# Nanobody substitutions against a DUF3489 protein

The target was a DUF3489 domain-containing protein from Rhodobacterales, possibly a single domain of it. All structures were modelled, and all binding effects were predicted from them rather than measured.

Target sequence: MSKRKQTKIDKVQHLLRRPSGASLEALCKATGWQPHSVRAALSGLRKKGVTIERRTSDKPNGPSTYHLAAGTGEAS

Starting nanobody (VHH): QVKLQESGGGLVQPGESLTLSCAVSVRISSLAAIGWYRQAPGKQREMVASIFADGYIEYLDSVKGRFTVSRDNTKNTVKLQMNSLKPEDTAIYYCNAILLSDYNLYFYWGQGTQVTVSS

Co-folded model of the target and the binder:
């Protein structure tokens, strides 16, 4: 019985589900992708209908984090 | 299968301009990203300019202010306007497309077009 392999896109979505989300740097480290490839992945997921929120840091010059939108209880 | 064909390369003097063009075999709006990479002899291929599906554009720092990438979705082309060219810009320039499909990224490349800036 074969096991379906986790893709790098699966890793991205997994990180984005965390309450803390993920910065661009964290996504690069987790996937081994360069920043432009991570940006392409996020853009592609949005185009396929995945709702990804970008949240700005509370700190000046802090990195933004990306999050999957909350489920039914927090929608809208 | 995404097919990409570059044109517009050539030999120029420092300070001159060139416009590269890339014909794309699929609707550009269906891609996660479309853009340009370059590779100089003995160096790794590097991203020069990319347009992402959400409209964000990224440039290599050393070309910011000199290069402009644009797309024409009607003609299915992407262009790179290269101004104020320097010998350091000498490289093979490749058109690149990134497709998100089946939970994976797929990368497609053209054959490349040579840009040579005389020293």
């Amino acid at each position: 019985m074969s096991k379906r392999k986790q893709t790098k896109i699966d890793k991205v979505q997994h990180l984005l589900r965390r309450p803390s989300g993920a910065s661009l740097e964290a996504l690069c480290k987790a996937t081994g992708w360069q920043p432009h490839s991570v940006r392409a992945a996020l853009s592609g997921l949005r185009k396929k209908g995945v709702t990804i929120e970008r949240r700005t840091s509370d700190k000046p010059n802090g990195p933004s984090t990306y999050h999957l939108a909350a489920g039914t209880g927090e929608a809208s | 299968q995404v097919k990409l064909q570059e044109s517009g390369g050539g030999l120029v003097q420092p300070g001159e301009s060139l416009t590269l063009s890339c014909a794309v075999s699929v609707r550009i709006s269906s891609l996660a990203a479309i853009g340009w990479y370059r590779q100089a002899p003995g160096k790794q291929r590097e991203m020069v300019a990319s347009i992402f599906a959400d409209g964000y554009i990224e440039y290599l720092d050393s070309v910011k202010g000199r290069f402009t990438v644009s797309r024409d979705n009607t003609k299915n082309t992407v262009k790179l306007q290269m101004n104020s060219l320097k010998p350091e810009d000498t490289a093979i320039y490749y058109c690149n497309a990134i497709l998100l499909s089946d939970y994976n990224l797929y990368f497609y490349w053209g054959q490349g077009t040579q840009v040579t800036v005389s020293s």

Numbering runs sequentially along each chain, without an antibody scheme, and every substitution was in the binder.

The starting design sat on a mostly helical surface. Its framework residues Tyr37 and Met47 met target His36, while CDR2 stretched from there to target Lys47, forming salt bridges with target Arg39 and Arg46. Binder Ala32 and Ile98 rested on target Ala40, and CDR3 set Leu100 and Leu105 around target Ile9.

## Mutant 1

Alanine 53 went to valine and leucine 105 to isoleucine. The alanine had touched target Ser43 and Lys47, and the leucine target Ile9, Trp33, Ser37 and Ala41.

This sequence was predicted to bind more loosely, so the starting design remained the current lead. No reliable pose emerged to explain why.

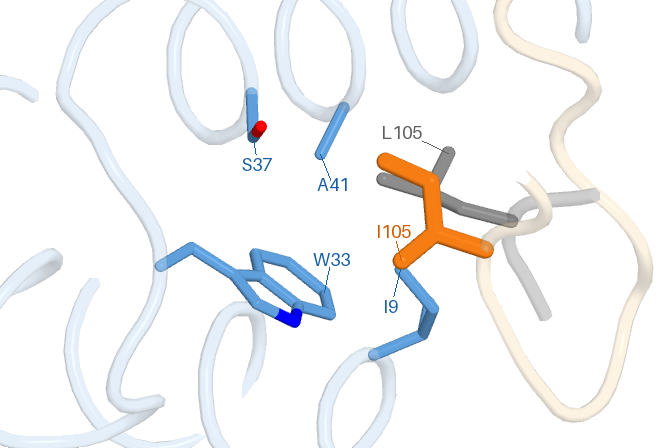
Leucine 105 to isoleucine near target Ile9 and Trp33, with the old side chain gray, the new one orange and target residues blue. These views use one predicted model apiece and draw its polar contacts as dashes; the description keeps to bonds found in a majority of the models.

## Mutant 2

In CDR2, phenylalanine 52 went to leucine and glutamate 58 to aspartate. The ring had lain against target His36, Arg39 and Ala40, and the glutamate had paired with that arginine.

Together they strengthened the predicted interaction, and the mutant became the current lead. Leu52 kept the ring's partners and added target Ser43. Asp58 retained the salt bridge and hydrogen-bonded to target His36, although binder Asp54 lost its bridge to target Arg46. Smaller side chains may have seated CDR2 better.

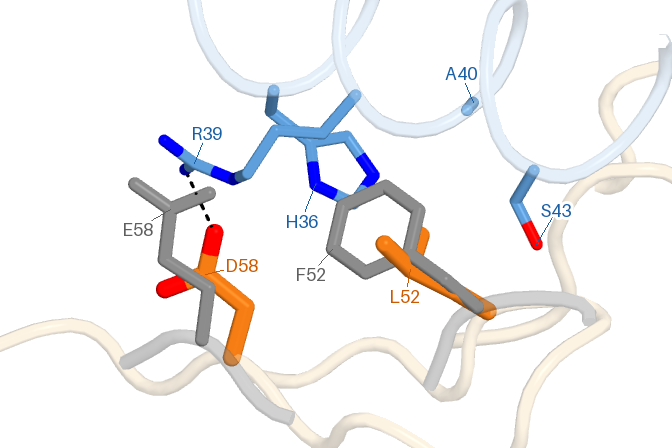
Phenylalanine 52 to leucine and glutamate 58 to aspartate, with target His36, Arg39, Ala40 and Ser43.

## Mutant 3

In CDR3, leucine 100 went to isoleucine and tyrosine 103 to tryptophan. The leucine had nestled among target Ile9, Gly44, Leu45 and Lys48, while the tyrosine shared a backbone hydrogen bond with target Ile9.

The predicted effect was strongly unfavorable. The binder could not be placed reliably; earlier branching or the larger ring may have fitted poorly.

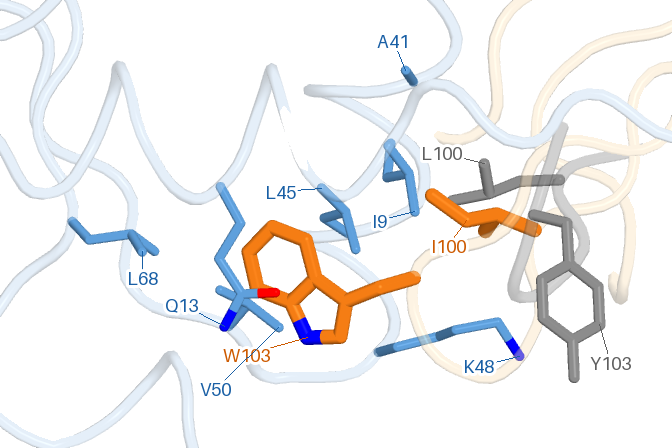
Leucine 100 to isoleucine and tyrosine 103 to tryptophan, with target Ile9, Leu45 and Lys48.

## Mutant 4

Aspartate 54 went to histidine and leucine 105 to tryptophan. The aspartate's backbone had hydrogen-bonded to target Ser43, and the leucine had contacted target Trp33, Ser37 and Ala41.

This mutant was expected to bind far more loosely. Its pose was uncertain, but tryptophan may have been too bulky for the leucine's site.

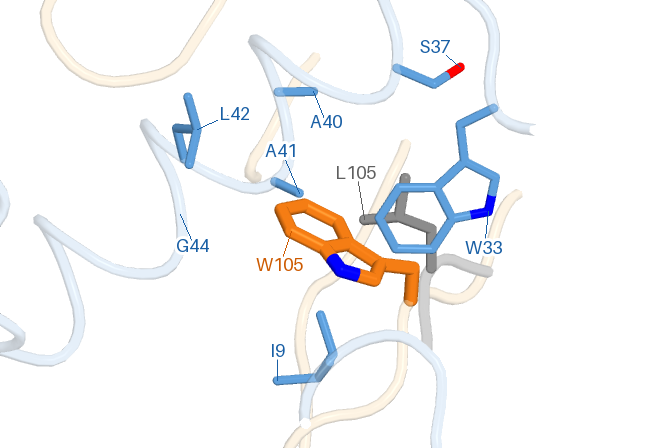
Leucine 105 to tryptophan, overlaid on the earlier pose, with target Trp33, Ser37 and Ala41.

## Mutant 5

Aspartate 54 went to tyrosine and asparagine 104 to lysine. The former had made the backbone bond to target Ser43, while the latter only grazed target Lys8 and Ile9.

The pair greatly weakened the computed interaction and gave no dependable pose. Removing an acid and adding a base plausibly suited this lysine- and arginine-rich surface poorly.

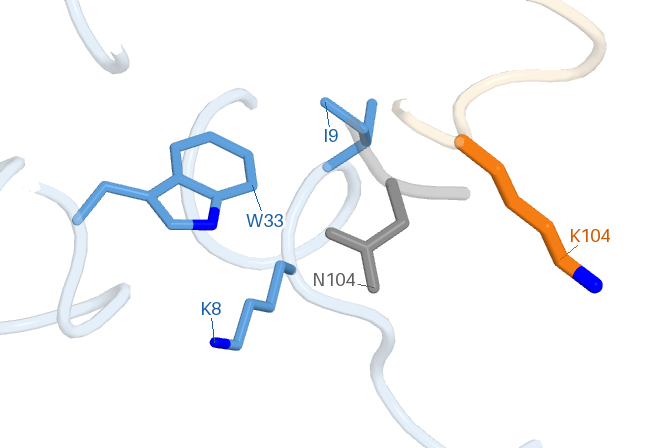
Asparagine 104 to lysine, overlaid on the earlier pose, with target Lys8, Ile9 and Trp33.

## Mutant 6

Leucine 52 went to isoleucine and tyrosine 56 to phenylalanine. The leucine had covered target His36, Arg39, Ala40 and Ser43; the tyrosine had brushed that arginine.

The modelled effect was unfavorable. Phe56 settled against target Arg39, but Ile52 lost target His36 and Ser43, and binder Ala53 lost its backbone bond to that serine. Branching near the backbone may have shifted CDR2.

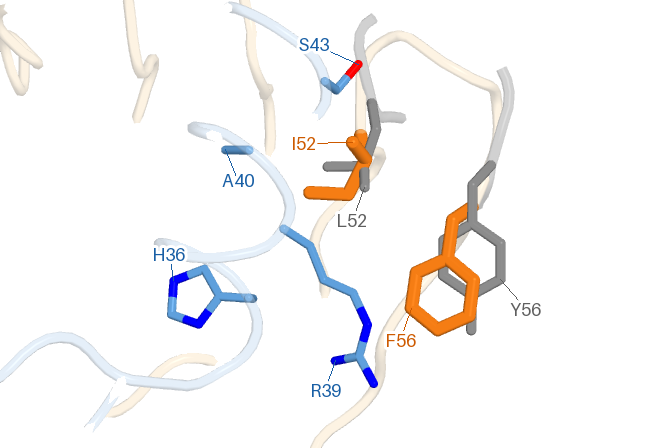
Leucine 52 to isoleucine and tyrosine 56 to phenylalanine, with target His36, Arg39 and Ser43.

## Mutant 7

In CDR3, serine 101 and asparagine 104 each went to aspartate. The serine had scarcely reached target Lys48, and the asparagine had skimmed target Lys8 and Ile9.

This sequence was predicted to bind more tightly and became the current lead. Asp104 now leaned on target Lys8, while Asp101 stayed peripheral. Neither formed a salt bridge, but general attraction to the lysines may have helped.

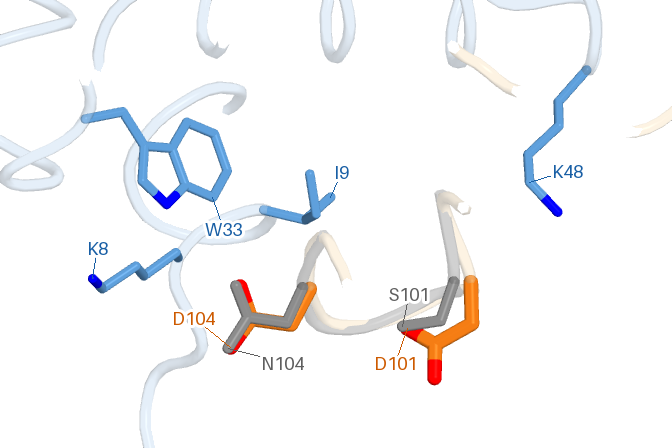
Serine 101 and asparagine 104 to aspartate, with target Lys8 and Lys48.

## Mutant 8

Aspartate 101 went to isoleucine and phenylalanine 107 to tyrosine. They had made glancing contact with target Lys48 and Ser37, respectively.

The substitutions sharply weakened the predicted interaction, leaving no trustworthy pose. Such faint contacts did not explain the loss, though removing negative charge may have contributed.

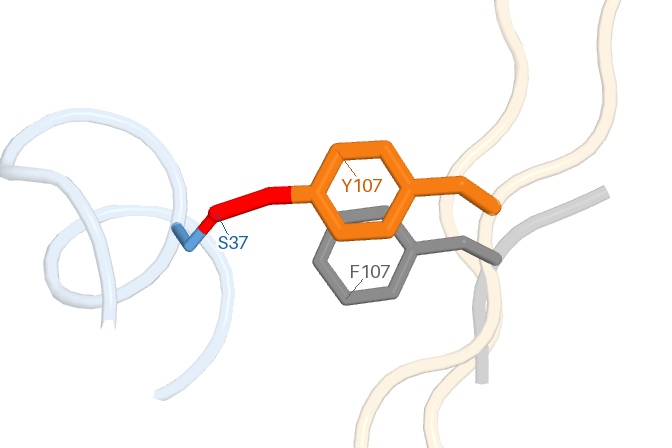
Phenylalanine 107 to tyrosine beside target Ser37.

## Mutant 9

Leucine 100 went to phenylalanine and tyrosine 103 to isoleucine. The leucine had sat among target Ile9, Gly44, Leu45 and Lys48. The tyrosine had touched target Thr7 and bonded backbone to backbone with target Ile9.

The computed effect was strongly unfavorable. The pose was unresolved, and either change in shape could have disturbed CDR3.

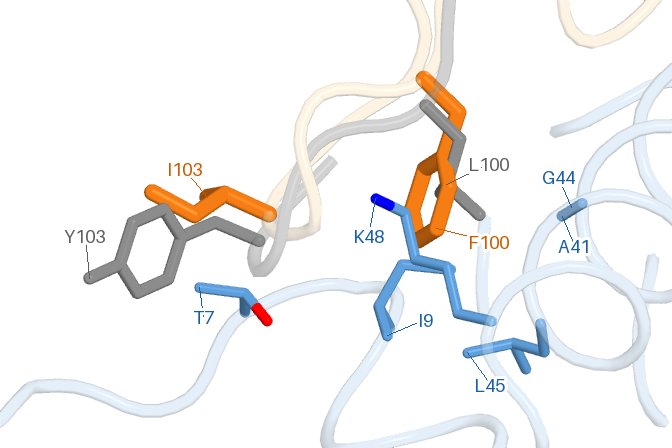
Leucine 100 to phenylalanine and tyrosine 103 to isoleucine, with target Thr7, Ile9 and Leu45.

## Mutant 10

Aspartate 58 returned to glutamate, and leucine 100 again went to phenylalanine. The aspartate had bonded to target His36 and Arg39, while the leucine lay between target Ile9 and the Gly44–Lys48 stretch.

This mutant was predicted to bind much more loosely. Phe100 added target Ala41 and binder Tyr37 regained target His36, but Glu58 lost both polar bonds, and binder Ser50 and Ala53 lost hydrogen bonds too. Since glutamate had reached target Arg39 in the starting design, the bulky ring may have displaced CDR2.

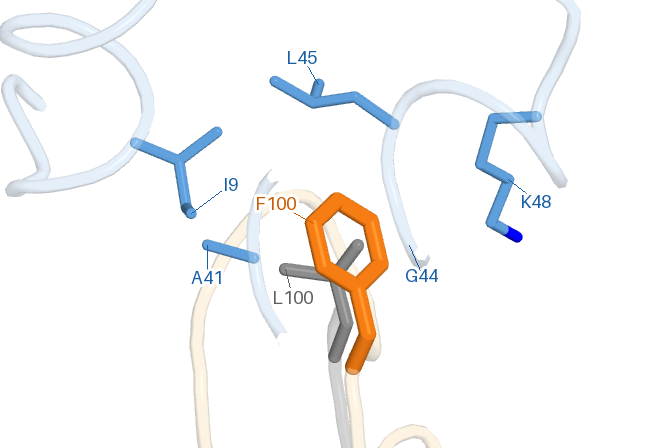
Leucine 100 to phenylalanine among target Ile9, Ala41, Gly44, Leu45 and Lys48.

## Mutant 11

Aspartate 54 went to histidine and aspartate 102 to tyrosine. The first had hydrogen-bonded to target Ser43, and the second had formed a salt bridge with target Lys48.

The pair greatly weakened the modelled interaction. No convincing pose resulted, but losing two engaged acids against a basic surface was a plausible cause.

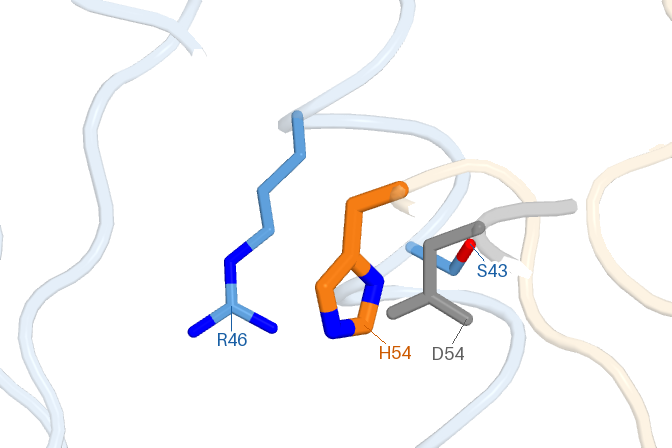
Aspartate 54 to histidine near target Ser43 and Arg46.

## Mutant 12

Aspartate 101 and leucine 105 each went to tyrosine. The aspartate had grazed target Lys48, and the leucine had rested on target Trp33, Ser37 and Ala41.

The predicted effect was heavily unfavorable, and placement was uncertain. Crowding at binder position 105, lost charge, or both may have been responsible.

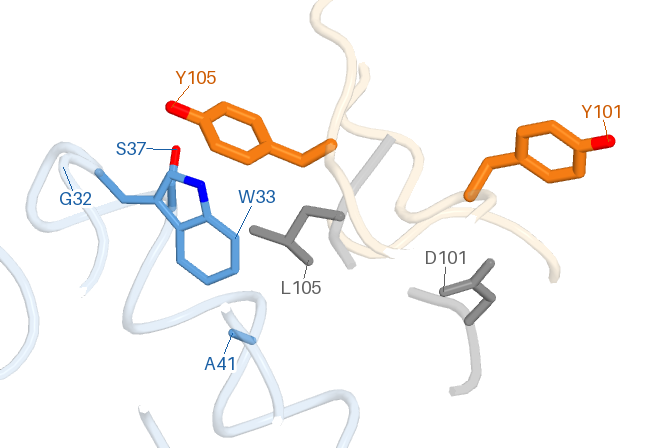
Aspartate 101 and leucine 105 to tyrosine, with target Trp33, Ser37 and Ala41.

## Mutant 13

Alanine 32 in CDR1 went to valine and tyrosine 56 to leucine. The alanine had sat on target Ala40, while the tyrosine just reached target Arg39.

This sequence was expected to bind far more loosely. Val32 added target Gly44, but Leu56 held no stable contact, and binder Leu52 and Ile98 left target Ser43 and Ala40, respectively. Valine may have propped the surfaces apart.

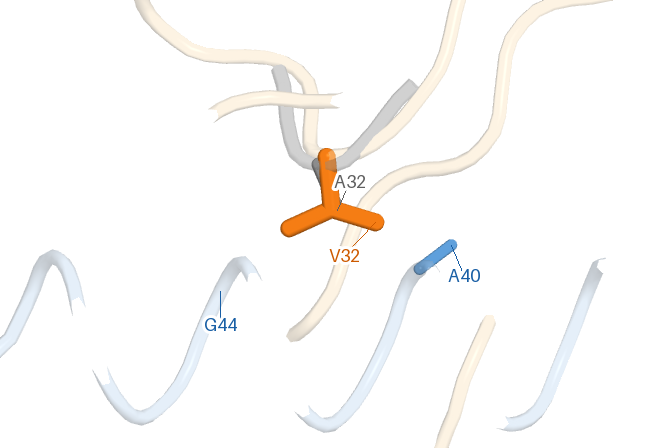
Alanine 32 to valine against target Ala40 and Gly44.

## Mutant 14

In CDR2, serine 50 went to glycine and alanine 53 to valine. The serine had hydrogen-bonded to target His36. The alanine had touched target Ser43 and Lys47, its backbone bonding to the former.

The pair strengthened the predicted interaction and joined the current lead. Both hydrogen bonds disappeared, as did binder Ser29's bond to target Lys47. However, Val53 kept alanine's packing partners, and binder Asp58 and Phe107 closed onto target His36 and Ser37, respectively. Glycine may have allowed a closer fit. Valine had also appeared in mutant 1, so that loss may have reflected Ile105 or the different background.

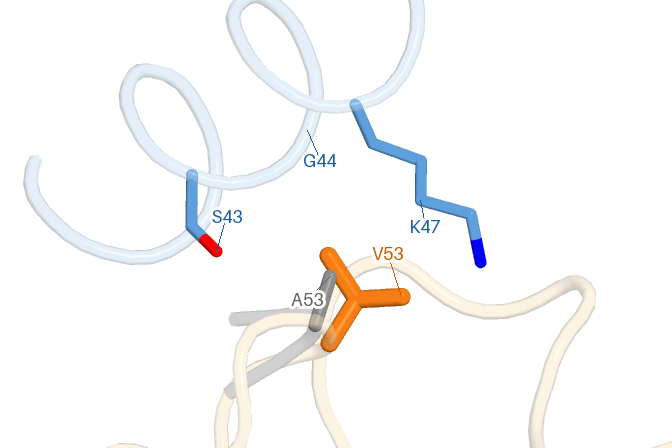
Alanine 53 to valine beside target Ser43, Gly44 and Lys47.

## Mutant 15

Glycine 50 went to glutamine and aspartate 104 to methionine. The glycine had hardly met target His36, while the aspartate lay against target Lys8.

The computed effect was strongly unfavorable. Met104 shifted to target Thr7, and binder Asp58 lost its hold on target His36 and Arg39, although binder Tyr37 engaged the histidine. Glutamine may have crowded Asp58, while methionine removed a potentially useful charge.

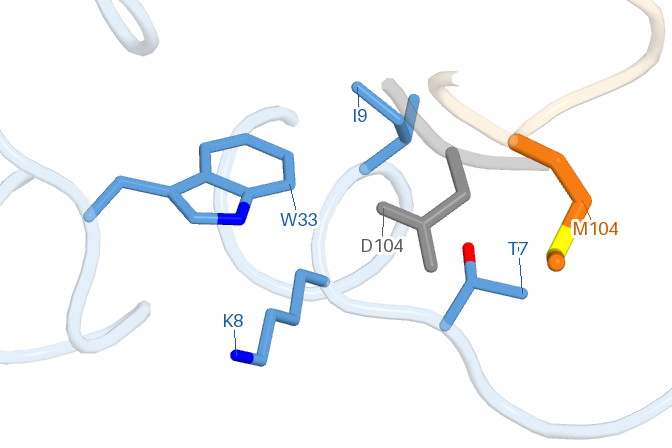
Aspartate 104 to methionine near target Thr7 and Lys8.

## Mutant 16

Valine 53 went to tryptophan and leucine 105 to valine. The former had contacted target Ser43 and Lys47, and the latter target Trp33, Ser37 and Ala41.

This mutant was predicted to bind much more loosely. Val105 touched target Ile9 and Trp33 but seemed too short for Ser37 and Ala41. Trp53 gained a backbone bond to target Ser43, whereas binder Asp54 lost its bonds there and binder Ala32 left target Ala40.

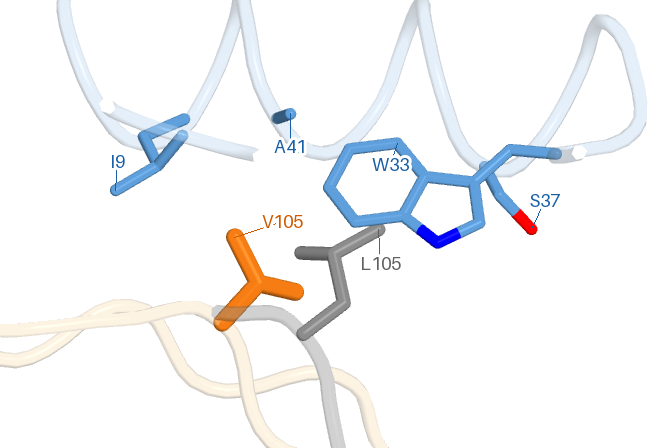
Leucine 105 to valine among target Ile9, Trp33, Ser37 and Ala41.

## What this target wants

Mutant 14 was the overall best, with a confidently modelled interface and far better predicted binding than the start. It carried the new residues Gly50, Leu52, Val53, Asp58, Asp101 and Asp104.

Final sequence: QVKLQESGGGLVQPGESLTLSCAVSVRISSLAAIGWYRQAPGKQREMVAGILVDGYIDYLDSVKGRFTVSRDNTKNTVKLQMNSLKPEDTAIYYCNAILLDDYDLYFYWGQGTQVTVSS

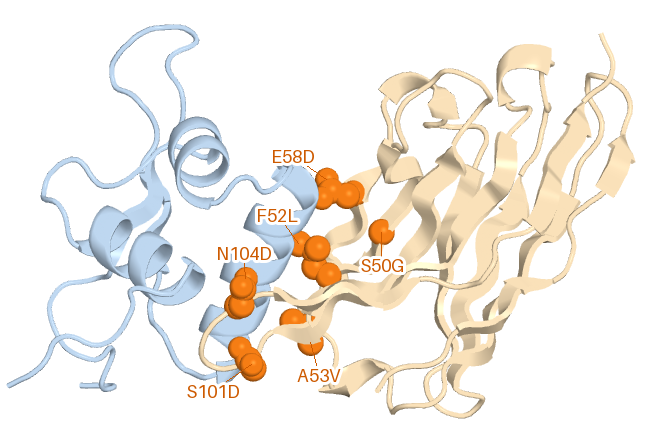
The final complex, with the target pale blue, the binder pale orange and side chains differing from the start as orange spheres.

Substitutions came in pairs, so individual preferences remain inferences. The predictions favored moderately sized nonpolar side chains against the target's helices: binder Leu100 on target Ile9 and Leu45, Leu105 on target Ser37, Ala41 and nearby Trp33, and Leu52 and Val53 around target Ser43. They also favored small residues at binder positions 32 and 50.

Around this core, the models preferred aspartates: Asp58 for target His36 and Arg39, Asp54 for target Ser43, Asp101 and Asp102 near target Lys48, and Asp104 against target Lys8. Binder Tyr103 supplied backbone hydrogen bonds along target Thr7 to Ile9.

Predicted binding fell in every mutant that removed one of these aspartates or replaced Leu100 or Leu105, even with isoleucine. Extra bulk was generally disfavored, since contacts gained locally often came with losses elsewhere.